User: What is the target, and where does the binder sit?

Advisor: The target is a MarR family protein from Natrinema. Its site spans helices and loops, mixing hydrophobic side chains with serines and charged residues. All structures and binding effects here are computed, and no binder has been made or tested.

User: The target sequence is: MSKKSEAESAASSTEEPRPLPEQRFHRLSDLSPSAKFVYKVLCDEGALTQDAITDRTLLPKRTVRYALAKLDQADLVEQRPCIRDARTQYYSPRPIERPDTE

The starting minibinder, of 87 residues, is: SEDLFEEIIELLEKAPGGSSRVKKQAINIFRRFRDLIYFFYPPKGSNSKSVRKKVIEFVLDMLKELFPDHYEEFKKVLEEFIKELEQ

Each mutant is built on the best design so far and compared with it. What does D35H+F58K do?

Advisor: It is predicted to weaken binding. Originally, D35 in binder helix 2 grazes target K40, and F58 in helix 3 rests against target K36. The mutant has no reliable pose. Repulsion between lysines is plausible, but either mutation could be responsible.

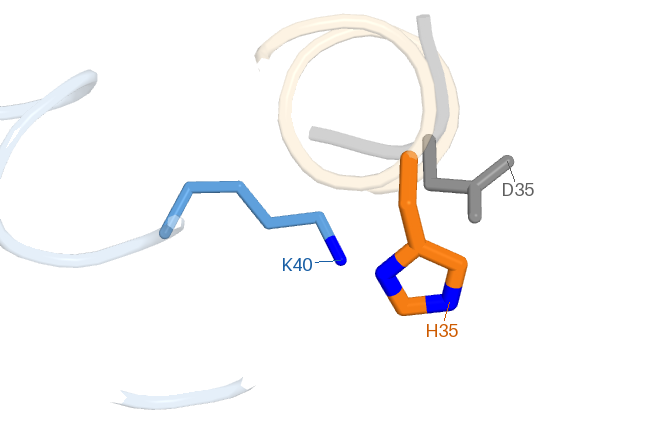
D35H near target K40, with the old side chain gray, the new one orange and the target blue. These views use one predicted model apiece and draw its polar contacts as dashes; a bond that most other predictions lack is treated as absent in the text.

User: And P42A+E65Q?

Advisor: This mutant is predicted to bind worse. The binder's loop residue P42 only brushes target R98, whereas E65 in helix 3 hydrogen-bonds to the side chain and backbone of target S34. Neutral glutamine may accept those bonds less well, though the new pose is uncertain and the mutations are not separated.

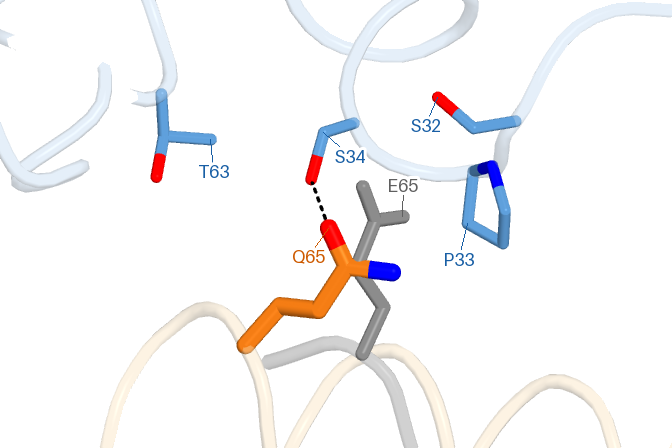
E65Q beside target S32, P33, S34 and T63.

User: What about F39E+M62Y?

Advisor: A weaker binder is expected. F39 in helix 2 contacts target F25, I96, E97 and R98, while M62 in helix 3 meets target P33. A charge may suit the former patch poorly, but there is no dependable pose to check.

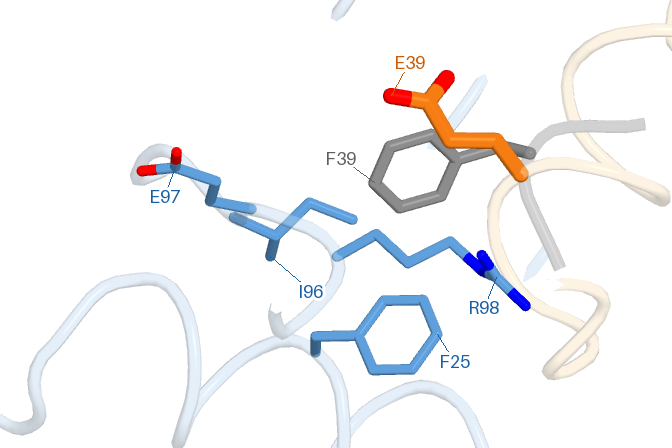
F39E laid onto the earlier pose, with target F25, I96, E97 and R98.

User: How does R32Y+E65Y fare?

Advisor: It is predicted to bind far worse. Beforehand, R32 in helix 2 lies against target F37 and E65 bonds to target S34. The mutant cannot be placed confidently; losing the carboxylate is one possible cause.

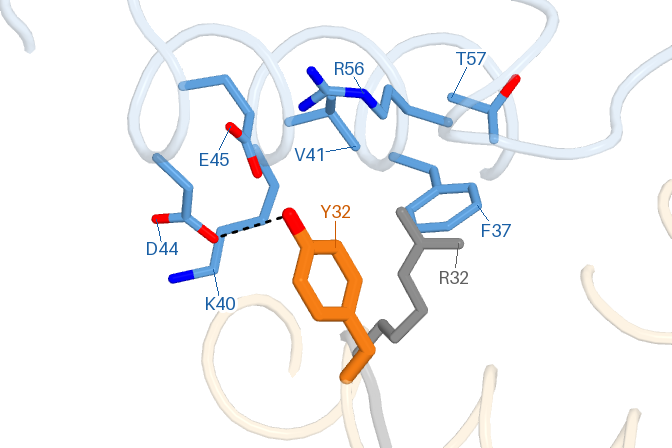
R32Y amid target residues including F37, D44 and R56.

User: What does F40H do?

Advisor: It is predicted to weaken binding. F40 in helix 2 nestles among target F25, L28, S29 and K36. The new pose is unresolved, but histidine is probably too polar for this pocket.

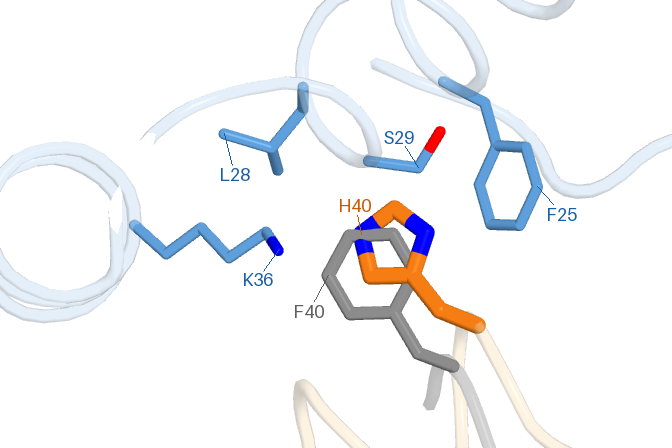
F40H with target F25, L28, S29 and K36.

User: And R32V?

Advisor: Predicted binding is about the same. Valine touches target F37 as arginine does, suggesting that this contact needs no charge.

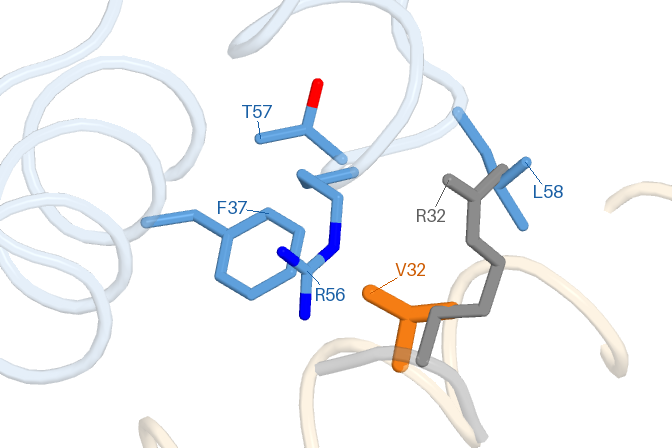
R32V with target F37, R56, T57 and L58, the old binder laid onto the new pose.

User: What about F39I?

Advisor: It is expected to bind about as well. Isoleucine keeps target F25 and a backbone hydrogen bond to target R98, but loses packing against target I96, E97 and R98. A smaller hydrophobic residue apparently suffices.

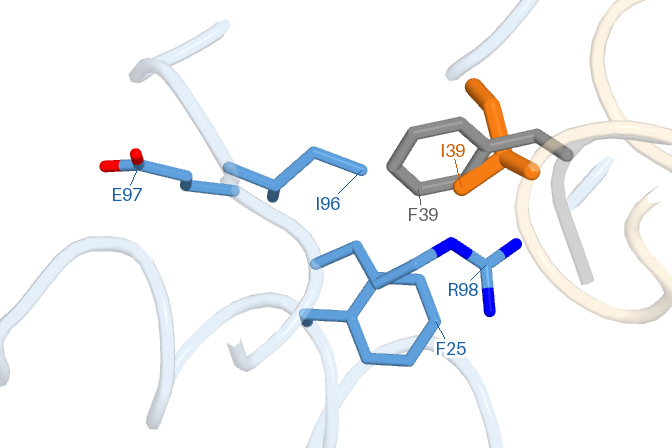
F39I with target F25, I96, E97 and R98.

User: How about F40D?

Advisor: This mutant is predicted to bind worse. Aspartate retains target S29 and forms a salt bridge with target K36, but loses target F25 and L28. As with histidine, polarity seems a poor substitute for hydrophobic packing.

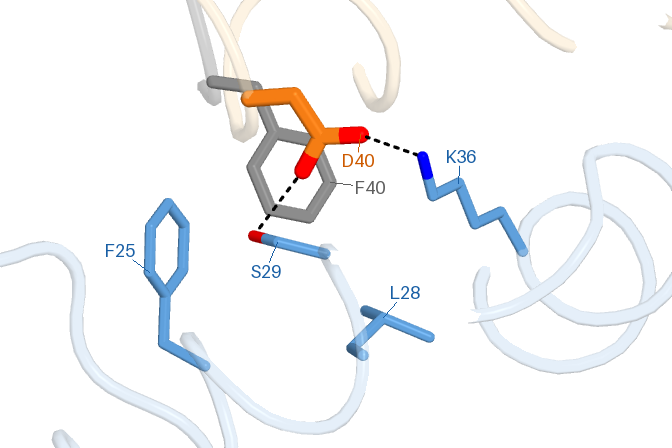
F40D with target F25, L28, S29 and K36.

User: And R32K?

Advisor: Little change in binding is predicted. Lysine preserves both the positive charge and the contact with target F37.

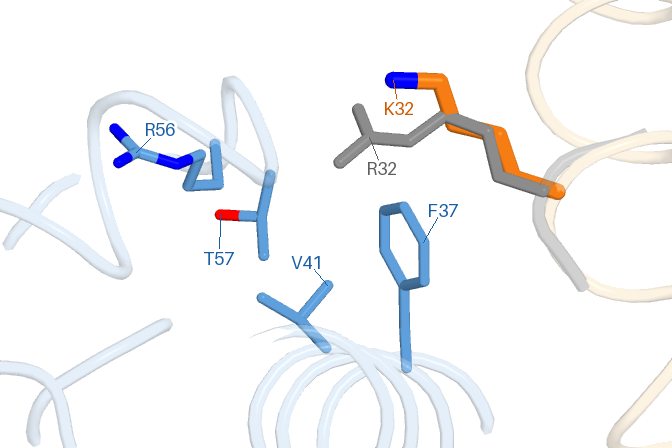
R32K near target F37, V41, R56 and T57.

User: What does L36F do?

Advisor: It leaves predicted binding essentially unchanged, so the starting sequence remains the best design so far. Either side chain at this helix 2 position lies against target K36 and K40, and the ring finds no new partner.

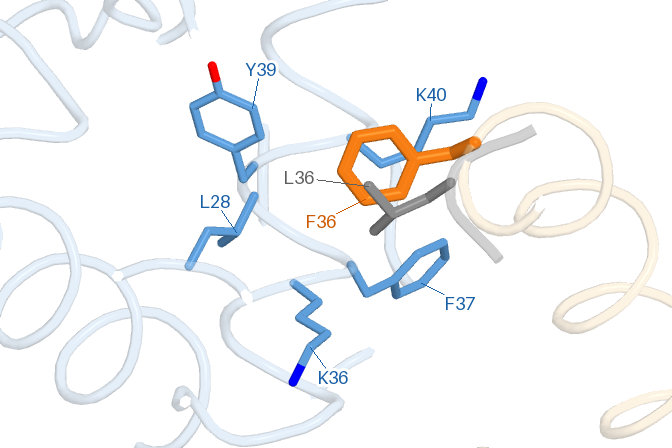
L36F among target L28, K36, F37, Y39 and K40.

User: What about F33M?

Advisor: It is predicted to strengthen binding greatly and becomes the best design so far. In helix 2, F33 contacts only target F37, while methionine also reaches target K36 and K40. Binder R32 gains a backbone hydrogen bond with target K40 and a salt bridge with target D44, and binder L36 reaches target L28. The flexible side chain may let the helix settle more snugly.

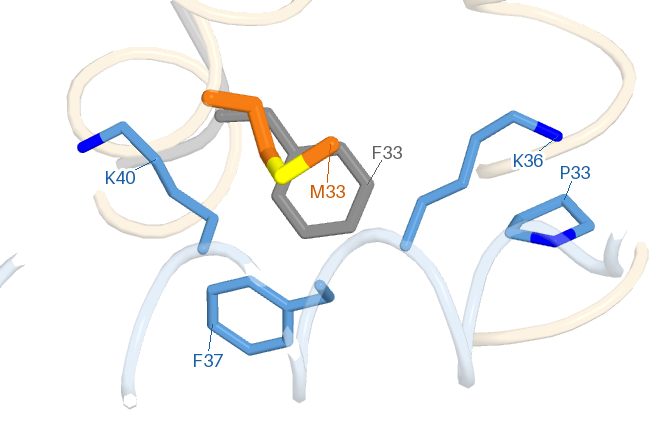
F33M with target P33, K36, F37 and K40.

User: How does R32L+D61M fare?

Advisor: A much weaker binder is expected. Leucine keeps target F37 but loses the hydrogen bond with target K40 and salt bridges with target D44 and E45. Position 61 in helix 3 touches target P33 either way. Arginine may matter more now that it has polar partners, although D61M could contribute.

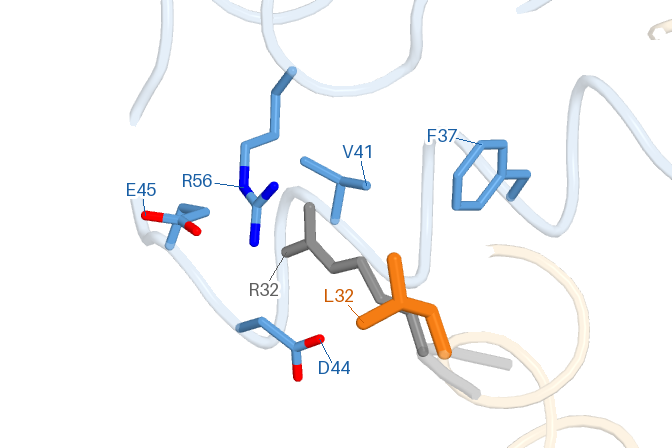
R32L near target F37, V41, D44, E45 and R56.

User: And L36A?

Advisor: It is predicted to bind better and is kept alongside F33M. Leucine contacts target L28, K36 and K40; alanine meets target F37 and K40 in a shifted pose. Binder I29 moves from target F37 to L58. Binder R32 trades its bonds with target K40 and D44 for hydrogen bonds to the backbone of target D55 and R56. The small side chain probably permits this repositioning.

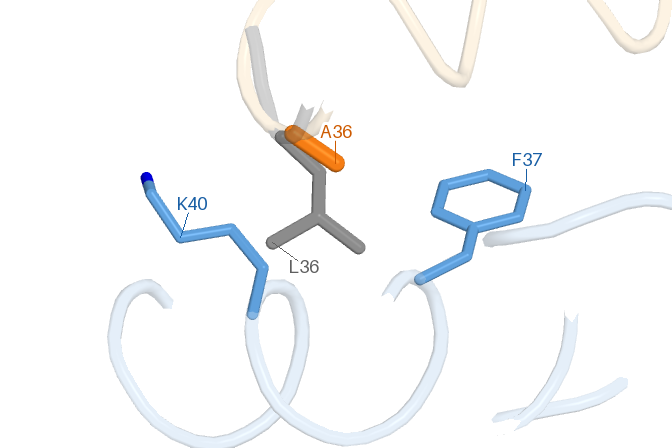
L36A with target F37 and K40, the old binder laid onto the new pose.

User: What does H70Q do?

Advisor: It is predicted to weaken binding. Neither residue at this binder loop position steadily contacts the target. Binder R32 loses its bond to target D55, but the contacts do not explain why.

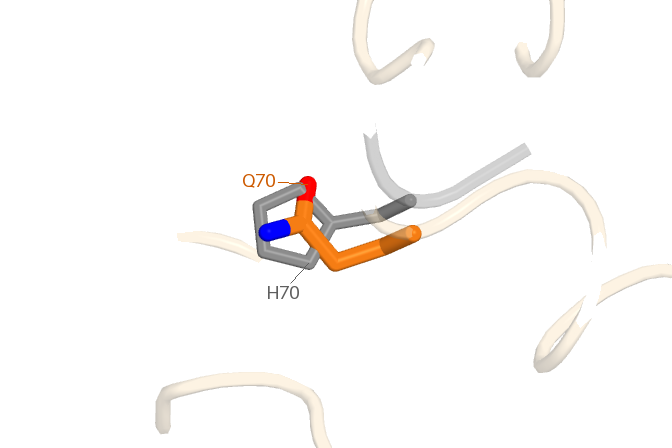
H70Q, the old binder laid onto the new pose, with no target residue close enough to draw.

User: What about M62F+L66V?

Advisor: The pair is predicted to strengthen binding, and both mutations join the best design so far. Phenylalanine keeps methionine's contact with target P33, while position 66 in helix 3 switches from target L59 to P60. Aromatic rings often stack well on proline, but neither mutation can be credited alone.

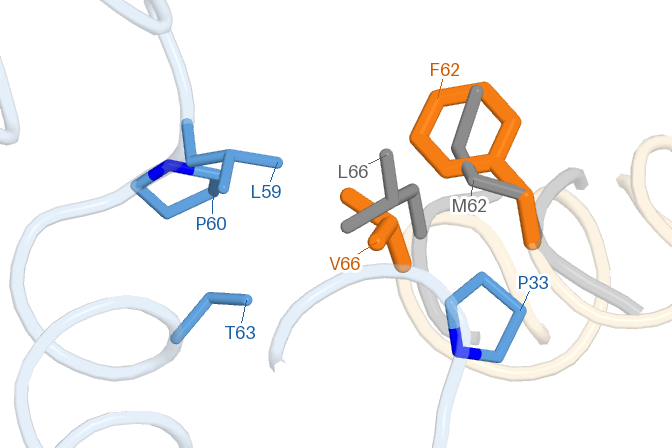
M62F+L66V with target P33, L59, P60 and T63.

User: And M33A?

Advisor: This mutant is expected to be a weaker binder. Alanine still touches target F37, and binder F62 now does too. Presumably a methyl group fills the space less well than methionine.

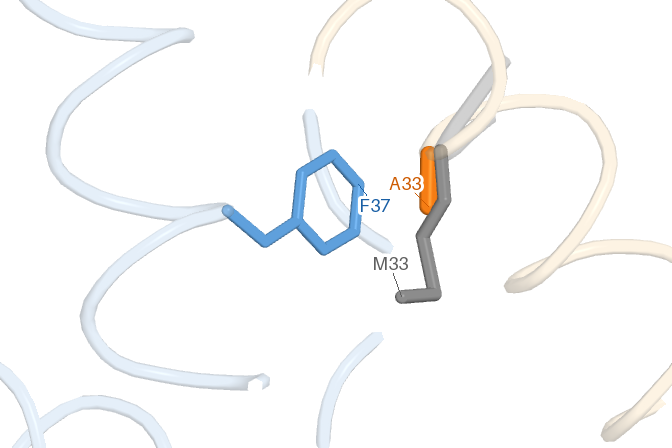
M33A beside target F37.

User: How does F62N+E65D fare?

Advisor: It is predicted to bind much worse. Asparagine gives up target P33 and only skims target S34 and L59. Aspartate loses glutamate's hydrogen bonds to target S32 and S34, scarcely reaching target P60. New contacts elsewhere, including a salt bridge from binder R32 to target E45, apparently cannot compensate.

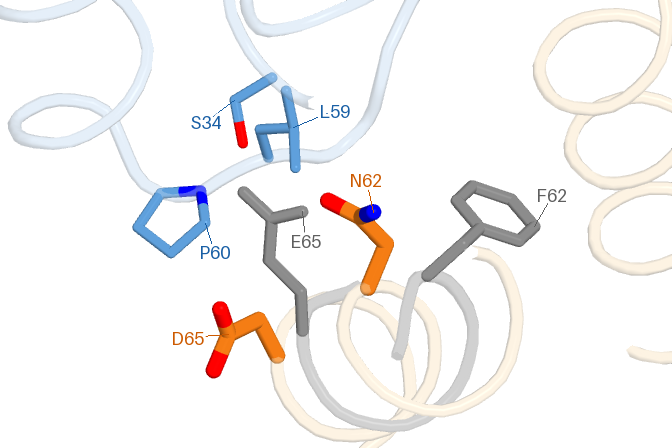
F62N+E65D with target S34, L59 and P60, the old binder laid onto the new pose.

User: What about F39M+E65D?

Advisor: It is predicted to weaken binding sharply. Methionine keeps target K40 but loses target I96 and the backbone bond to target R98. Aspartate again abandons the target serines and lies against target P60. Its shorter reach may explain both E65D mutants, though neither isolates it.

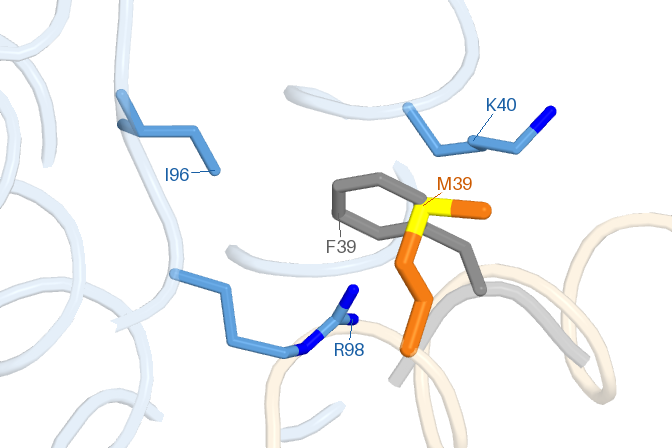
F39M with target K40, I96 and R98.

User: Which design is best overall?

Advisor: F33M+L36A+M62F+L66V, which is predicted to bind far better than the start and has a confidently modelled interface. Its sequence is: SEDLFEEIIELLEKAPGGSSRVKKQAINIFRRMRDAIYFFYPPKGSNSKSVRKKVIEFVLDFLKEVFPDHYEEFKKVLEEFIKELEQ

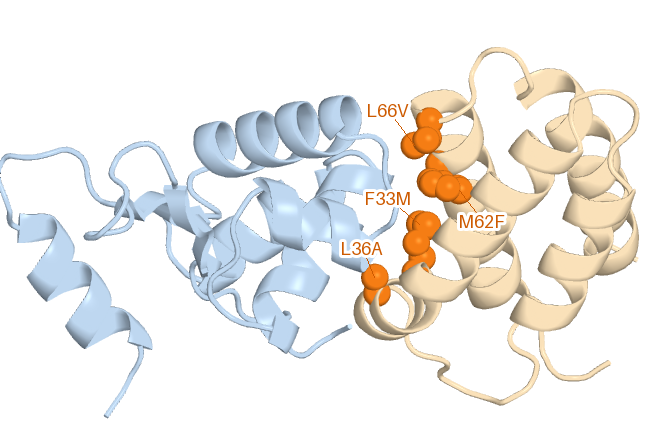
The final complex, with the target pale blue, the binder pale orange and the F33M+L36A+M62F+L66V side chains as orange spheres.

User: What does this target want from a binder?

Advisor: On binder helix 2, the predictions favor methionine at 33 and a small alanine at 36, both against target F37. They favor hydrophobic residues at 39 and 40, with F40 against target L28 and K36. Position 32 tolerates valine or lysine in the starting design, but arginine supplies polar contacts in the improved ones.

On helix 3, they favor F58 and F62 around target P33, valine at 66 against target P60, and glutamate at 65, long enough to hydrogen-bond to target S32 and S34. The support for these comes from paired mutations.

The predictions argue against polar residues at binder position 40, alanine at 33 and, less directly, replacing E65. Even binder H70, away from the interface, is better kept than changed to glutamine.